User: The target is an ASCH domain-containing protein from Hyphomicrobiales, possibly a single domain of it.

Target sequence: MIYPHLPKLALSIRQPWAWLIVEGYKPIENRDWKPWNPGLKFRGEFAIHCGMQVEESCAISLARGYHPVTNERQVFPVPARYQTGGIVGTGEIVDIVTFHDDDYFVGVYGLVIANAKPVDFIAVKGALGFFDWRKKLEAA

Starting minibinder: ELSKAEAKAQRKAFAKNHRRSARRFLRRKKGTPGYLERMRAFQEEKVAQGLAMYEGVNPDDDPDDEDESDDSYDDDQ

A model of the two together, with the target as the first chain:
């Protein structure tokens, strides 16, 4: 098994939001899933994946020193470029809520993330929902 | 009665409008007296509205979230 120390399942999160999670700024991920989506029952460790797209408006806010949700002044140690198209970190889904006080909670469901941390980048394609990312590496 | 395509578009528009409204609420109301109680009431109302859109919907007729948006936001306000 390649990378046996990493979680089986990954969740795709667009940059720079994934960076905010990995670095511990953003403790909650927003999803507007249907109420019967099986992902709403997931708890445990997961790999933080990001796709190829960087959300320009969020990246500009961070580069200019503004909180990307509240627009309050806040300086971020942004990287020269965001990693894209792979696994960038790990974290743990400890709860899924419909109410939360954190400024990053703006969706219907909030996936509460603890112990987020960076990992060495692993290039891999994403998928919808929680997905087995090793299957995307181990084709054939 | 809405078509399947129209109902899907309506749900997607709701999610986008919900996120825009949440951001606007945060930017205008944060730090005011009673902010946390009002934020909780705002979130409760928006969740109830979102769930109401799925009342009577058979999961077999709308089986997946392949069109689910990521954590993006709309900042064109």

Where does the binder sit?

Reply: The site is mostly loops, including target Asp32 to Trp36, Pro68 to Glu72 and Thr98 to Gly107. It mixes aromatic side chains, acidic groups and exposed backbone. The binder meets it with two helices, their connecting loop and an acidic tail. All structures and binding outcomes here are predicted, not measured.

User: Imagine mutating binder lysine 30 to arginine, leucine 36 to lysine, aspartate 71 to lysine and serine 72 to threonine. How does affinity compare?

Reply: Lys30, in the connecting loop, forms salt bridges with target Glu72 and Asp103, while the others make little contact. Predicted affinity is comparable, so the start remains the parent sequence, which only an improvement replaces. The binder shifts, Arg30 moves to target Thr70 and Asn71, and Lys36 pairs with target Asp103, perhaps compensating.

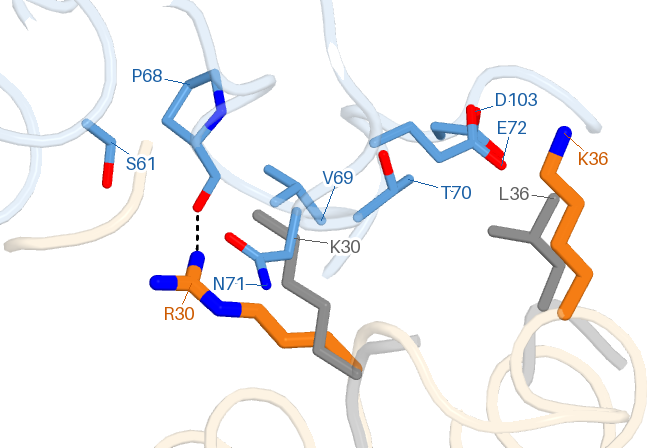
Lysine 30 to arginine and leucine 36 to lysine near target Thr70, Glu72 and Asp103, with old side chains gray, new ones orange and target residues blue. Throughout, dashed lines are the polar contacts of just the one model drawn; a bond that most other predictions lack is treated as absent in the text.

User: What do you anticipate from methionine 39 to asparagine, glutamate 44 to isoleucine and valine 57 to isoleucine?

Reply: On the second helix, Met39 touches target Asp101 and Glu44 has no regular partner. Val57, in the tail, rests on target Trp36. A decline is predicted. The isoleucines contact target Phe99 and Trp36, but Asn39 disengages. Losing nonpolar bulk at 39 is one possible cause.

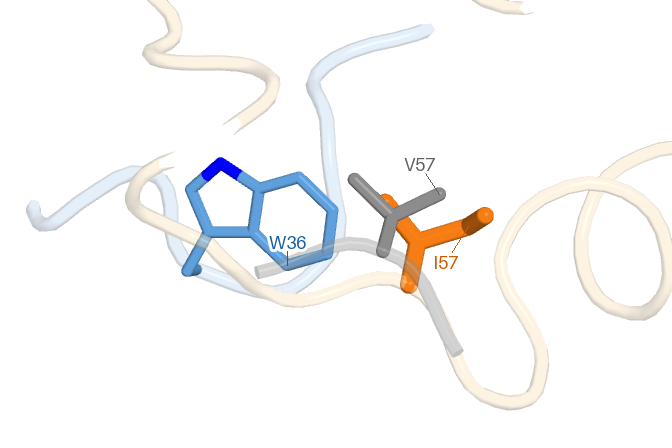
Valine 57 to isoleucine beside target Trp36.

User: Do arginine 40 to alanine, valine 57 to phenylalanine, aspartate 62 to methionine and glutamate 66 to valine compromise binding?

Reply: Arg40 lies against target Phe99, Val57 and Asp62 meet target Trp36, and Glu66 grazes target Leu128. Asp62 also pairs with target Lys34. Yes, predicted binding is severely compromised, with no reliable placement of the binder. Removing that salt bridge may contribute.

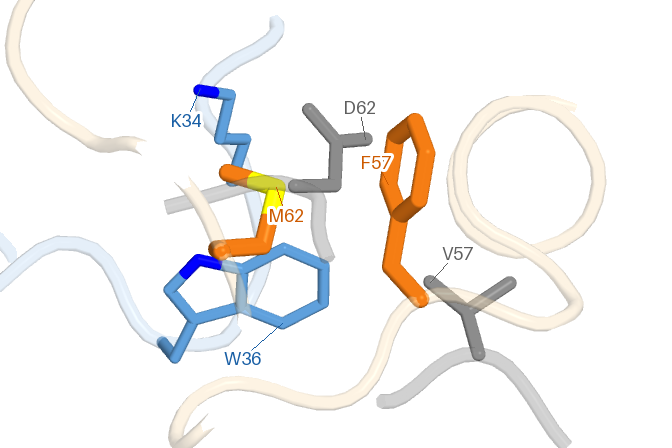
Aspartate 62 to methionine and valine 57 to phenylalanine, with target Lys34 and Trp36.

User: How does affinity compare with arginine 19 to leucine, methionine 39 to asparagine and proline 59 to isoleucine?

Reply: Arg19, on the first helix, forms a salt bridge with target Asp32 and touches target Val106. Met39 meets target Asp101, and Pro59 target Trp36. Predicted affinity is far lower, and the arrangement is uncertain. Leucine cannot pair with an acid, though any of the three could be responsible.

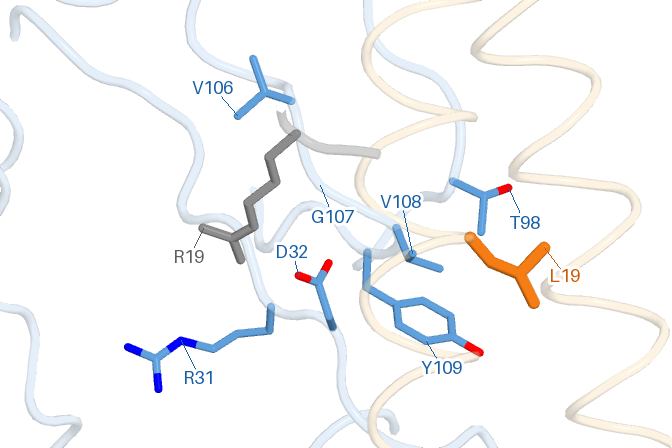
Arginine 19 to leucine, overlaid on the parent pose near target Asp32 and Val106.

User: What would you expect from arginine 27 to glutamine, lysine 30 to arginine and glutamine 43 to phenylalanine?

Reply: Arg27 hydrogen-bonds to the backbone of target Val69, and Lys30 pairs with target Glu72 and Asp103. Gln43 lies against target Phe99 and Phe105 and bonds to the target's His100 backbone. A steep decline is predicted, with no trustworthy pose. Disturbing either helix's fit could matter.

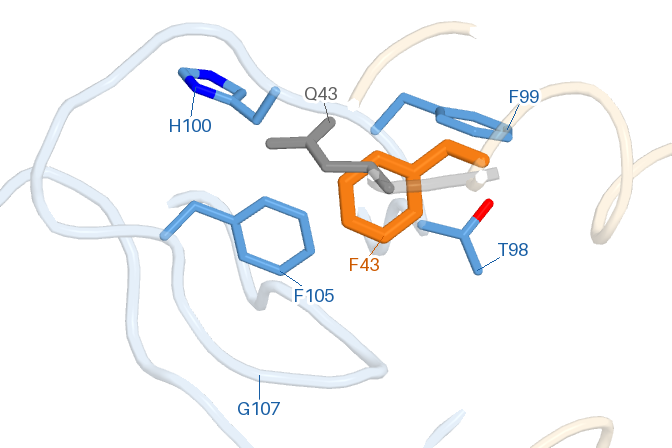
Glutamine 43 to phenylalanine, overlaid near target Phe99, His100 and Phe105.

User: Tell me if arginine 19 to glutamine, methionine 39 to asparagine, leucine 51 to valine and aspartate 70 to phenylalanine compromise binding.

Reply: Arg19 pairs with target Asp32, Met39 meets target Asp101, Leu51 brushes target Pro35 and Tyr109, and the tail's Asp70 touches target Arg14. Yes, modelled binding suffers greatly, leaving the contacts unclear. Losing the positive charge at 19 is again a suspect.

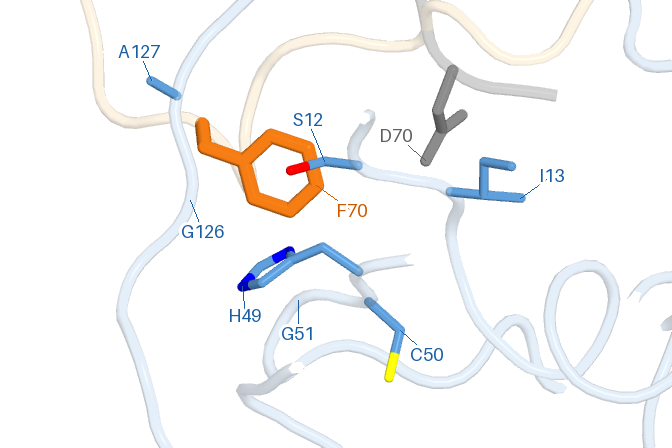
Aspartate 70 to phenylalanine, overlaid near target Ser12, Ile13 and His49.

User: How does a binder differing only by glutamine 43 to phenylalanine compare?

Reply: This round isolates the second-helix residue that meets target Phe99, His100 and Phe105. Predicted affinity is far lower, and no dependable complex emerges. Despite the aromatic neighbours, a rigid ring is probably too bulky here.

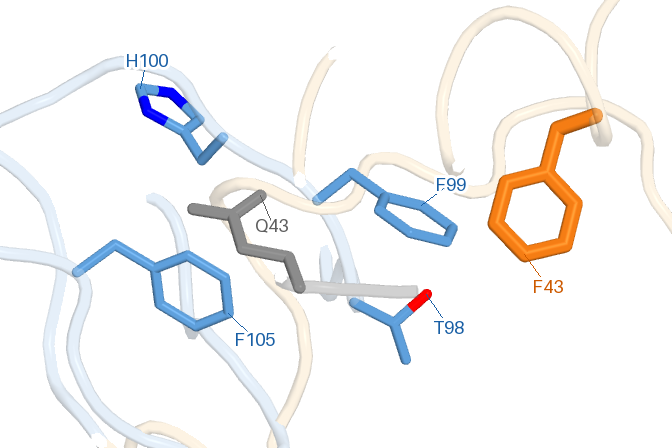
Glutamine 43 to phenylalanine, overlaid among target Thr98, Phe99, His100 and Phe105.

User: What do you anticipate from methionine 39 to phenylalanine?

Reply: Met39, one helical turn from Gln43, touches target Asp101. A large improvement is predicted, and this becomes the parent sequence. Phe39 rests against target Phe99, and the pairing of rings probably seats the helix better. Binder Val47 and Leu51 now reach target Val108, while Gln43 switches its backbone bond from target His100 to Gly107.

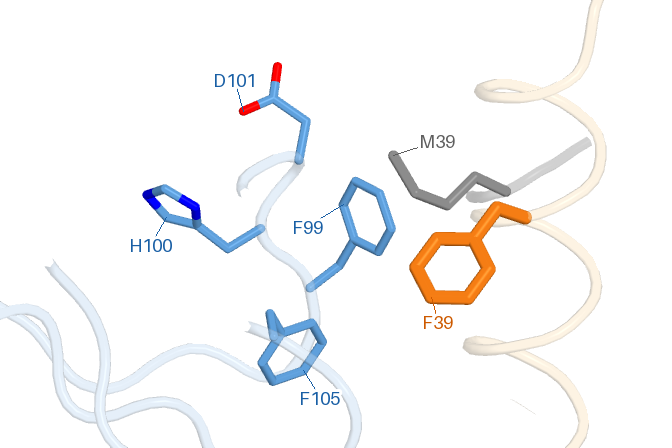
Methionine 39 to phenylalanine, with target Phe99, Asp101 and Phe105.

User: Do alanine 15 to leucine, arginine 19 to glutamate, arginine 40 to glutamate and leucine 51 to methionine compromise binding?

Reply: Ala15 and Arg19 meet target Asp32, Arg40 meets target Phe99, and Leu51 lies on target Val108 and Tyr109. Yes, predicted binding is much weaker, without a settled pose. The new glutamates may be repelled by this acidic site, especially by target Asp32.

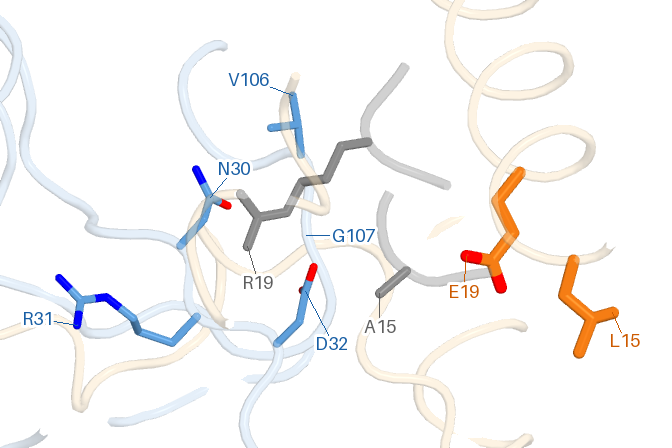
Arginine 19 to glutamate and alanine 15 to leucine, overlaid near target Asn30, Asp32 and Val106.

User: Imagine arginine 19 to phenylalanine, arginine 27 to valine, arginine 40 to leucine and serine 72 to glutamine. How does affinity compare?

Reply: The arginines engage target Asp32, Val69 and Phe99 respectively, while Ser72 skims target Arg14 and Glu55. Computed affinity is far lower, and the binder's position is doubtful. Removing three positive charges probably costs both general attraction and specific bonds.

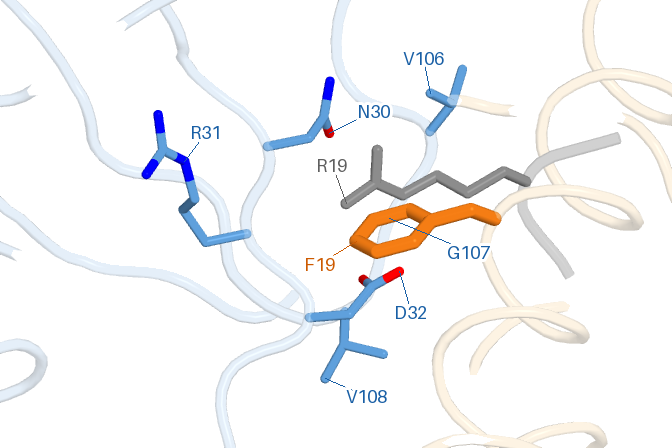
Arginine 19 to phenylalanine, overlaid near target Asn30, Asp32 and Val106.

User: What would you expect from arginine 27 to asparagine alone?

Reply: From the first helix, Arg27 bonds to the target's Val69 backbone and lies along target Thr70 and Asn71. A sharp decline is predicted. Asn27 finds no lasting partner, the binder moves, and Phe39 leaves target Phe99. Asparagine seems too short, and since the glutamine and valine variants also fare badly, arginine's reach and charge may both count.

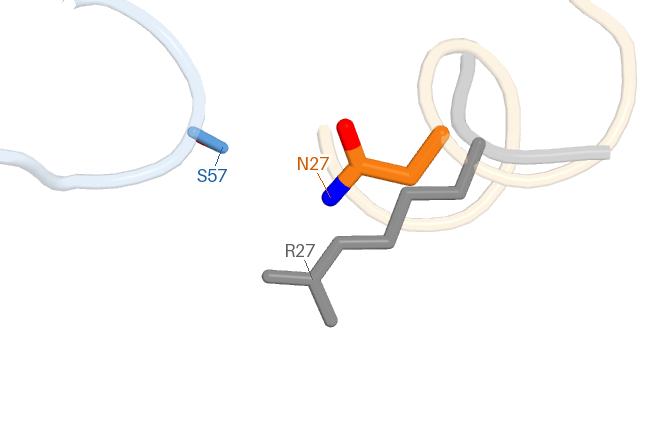
Arginine 27 to asparagine near target Ser57, with the parent overlaid on the new pose.

User: Does glutamate 66 to aspartate compromise binding?

Reply: Glu66, in the tail, only grazes target Leu128. Yes, predicted binding is badly compromised. Asp66 sits more firmly on target Leu128, while binder Leu51 loses target Val108 and Tyr109. These contacts do not readily explain so large a drop.

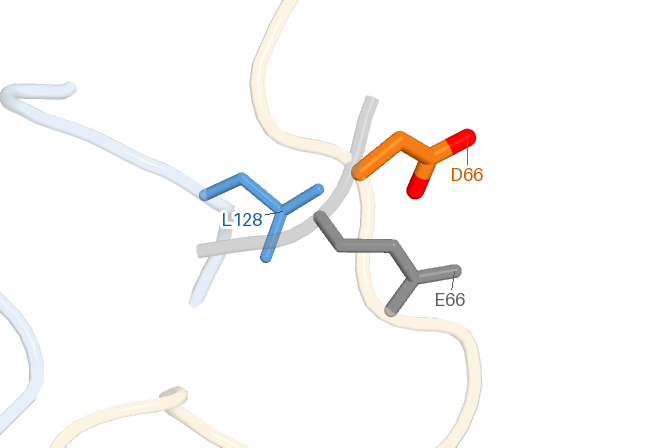
Glutamate 66 to aspartate beside target Leu128.

User: How does affinity compare with glycine 50 to tyrosine, proline 63 to aspartate and aspartate 67 to glycine?

Reply: Gly50, on the second helix, has no regular contact. In the tail, Pro63 brushes target Lys34 and Trp36, and Asp67 touches target Leu128. Predicted affinity is higher, so all three mutations enter the parent sequence. Tyr50 hydrogen-bonds to the backbone of target Asp32 and Trp33 and rests on target Val108, while Asp63 and Gly67 make little contact. Tyrosine plausibly fills a gap, though its effect is not isolated.

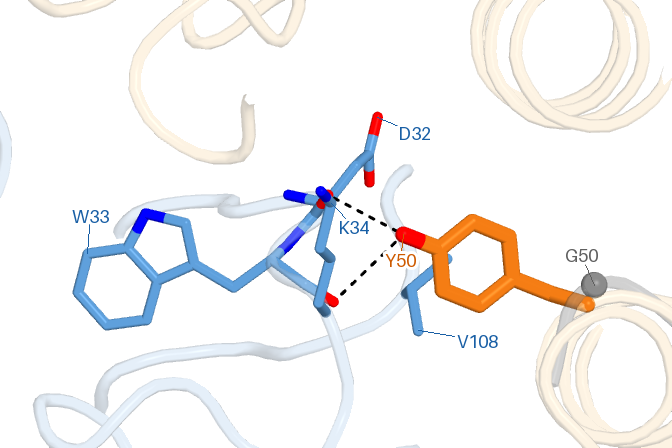
Glycine 50 to tyrosine, with target Asp32, Trp33 and Val108.

User: What do you anticipate from tyrosine 73 to aspartate?

Reply: Near the tail's end, Tyr73 lies against target Ser12 and Gly126 to Leu128, bonding to the target's Ala127 backbone. Essentially no change is predicted, and the parent sequence stays. Asp73 instead touches target Trp17, pairs with target Lys26 and bonds to target Asn30, but sits near the like-charged target Glu29. Gains and losses probably cancel.

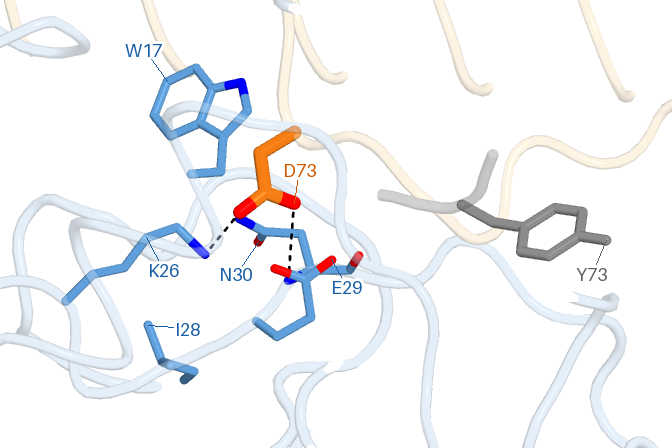
Tyrosine 73 to aspartate, with target Trp17, Lys26, Glu29 and Asn30.

User: Tell me if glutamine 43 to threonine, aspartate 70 to phenylalanine and aspartate 74 to threonine compromise binding.

Reply: Gln43 touches target Phe99 and bonds to the target's Gly107 backbone, Asp70 is now unengaged, and Asp74 meets target Gln53. No, predicted binding is about the same, so the parent sequence stands. In a shifted pose, Thr43 contacts target Phe99 and Phe105, while the new tail residues hardly engage. Compact threonine apparently fits at 43 where phenylalanine does not.

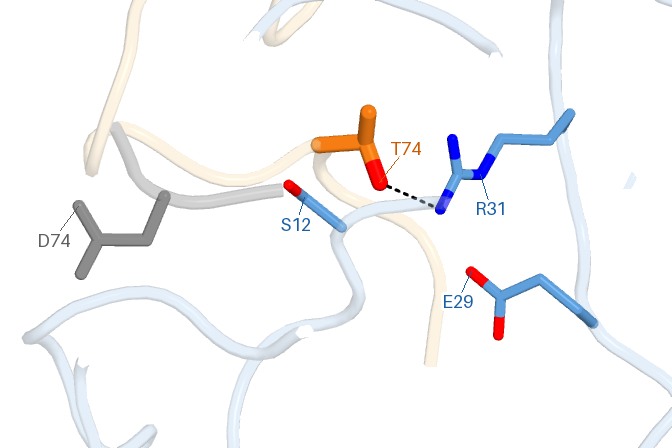
Aspartate 74 to threonine near target Ser12, Glu29 and Arg31.

User: Imagine leucine 26 to lysine, aspartate 63 to proline, glycine 67 to aspartate and tyrosine 73 to aspartate. How does affinity compare?

Reply: Leu26, on the first helix, touches target Asp103. Asp63 grazes target Lys34, Gly67 is unengaged, and Tyr73 lies around target Ala127. Predicted affinity is higher, making this the parent sequence. The binder shifts, and its Lys26 bonds to the backbone of target Asp102 and Phe105 while touching target Asp103 and Val106. Pro63's backbone bonds to target Lys34, whereas Asp67 and Asp73 make little contact. Lysine likely suits the acidic loop better than leucine, but no single mutation can take the credit.

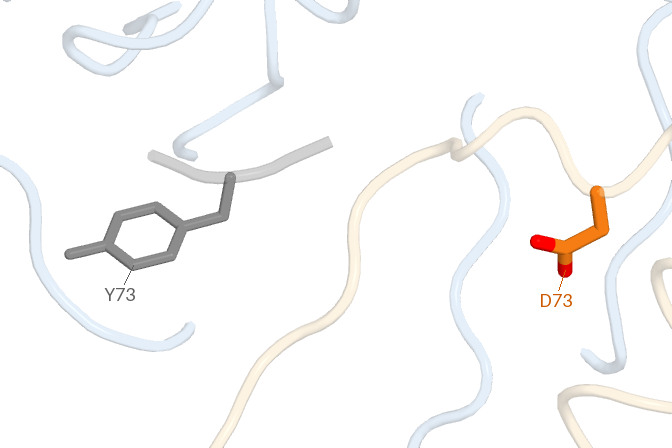
Tyrosine 73 to aspartate, with no target residue close enough to be drawn.

User: Which design ranks highest overall?

Reply: That last variant, predicted to bind far better than the start. It differs from the start by leucine 26 to lysine, methionine 39 to phenylalanine, glycine 50 to tyrosine and tyrosine 73 to aspartate.

Final sequence: ELSKAEAKAQRKAFAKNHRRSARRFKRRKKGTPGYLERFRAFQEEKVAQYLAMYEGVNPDDDPDDEDESDDSDDDDQ

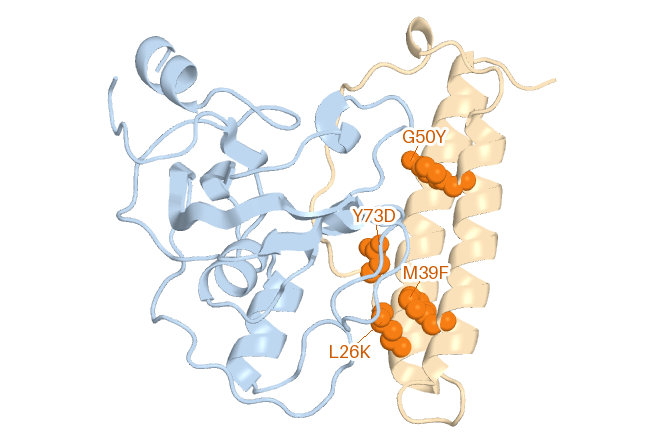
The final complex, with the target pale blue, the binder pale orange and side chains that differ from the start as orange spheres.

User: What does this target want from a binder?

Reply: On the first helix, the predictions favor long, positive side chains: Arg19 for target Asp32, Lys26 for the loop around target Asp103, and Arg27 beside target Thr70. On the second, they favor Phe39 against target Phe99, the clearest single gain, with glutamine or threonine at 43 and probably Tyr50 reaching the target's backbone. Binder Tyr54, Val57 and Pro59 cover target Trp36, and Asp62 pairs with target Lys34.

They disfavor a bulky ring at 43, shortening Arg27 or Glu66 and, judging from combined mutations, replacing Arg19 or placing asparagine at 39. Binder positions 70 to 74 appear more tolerant.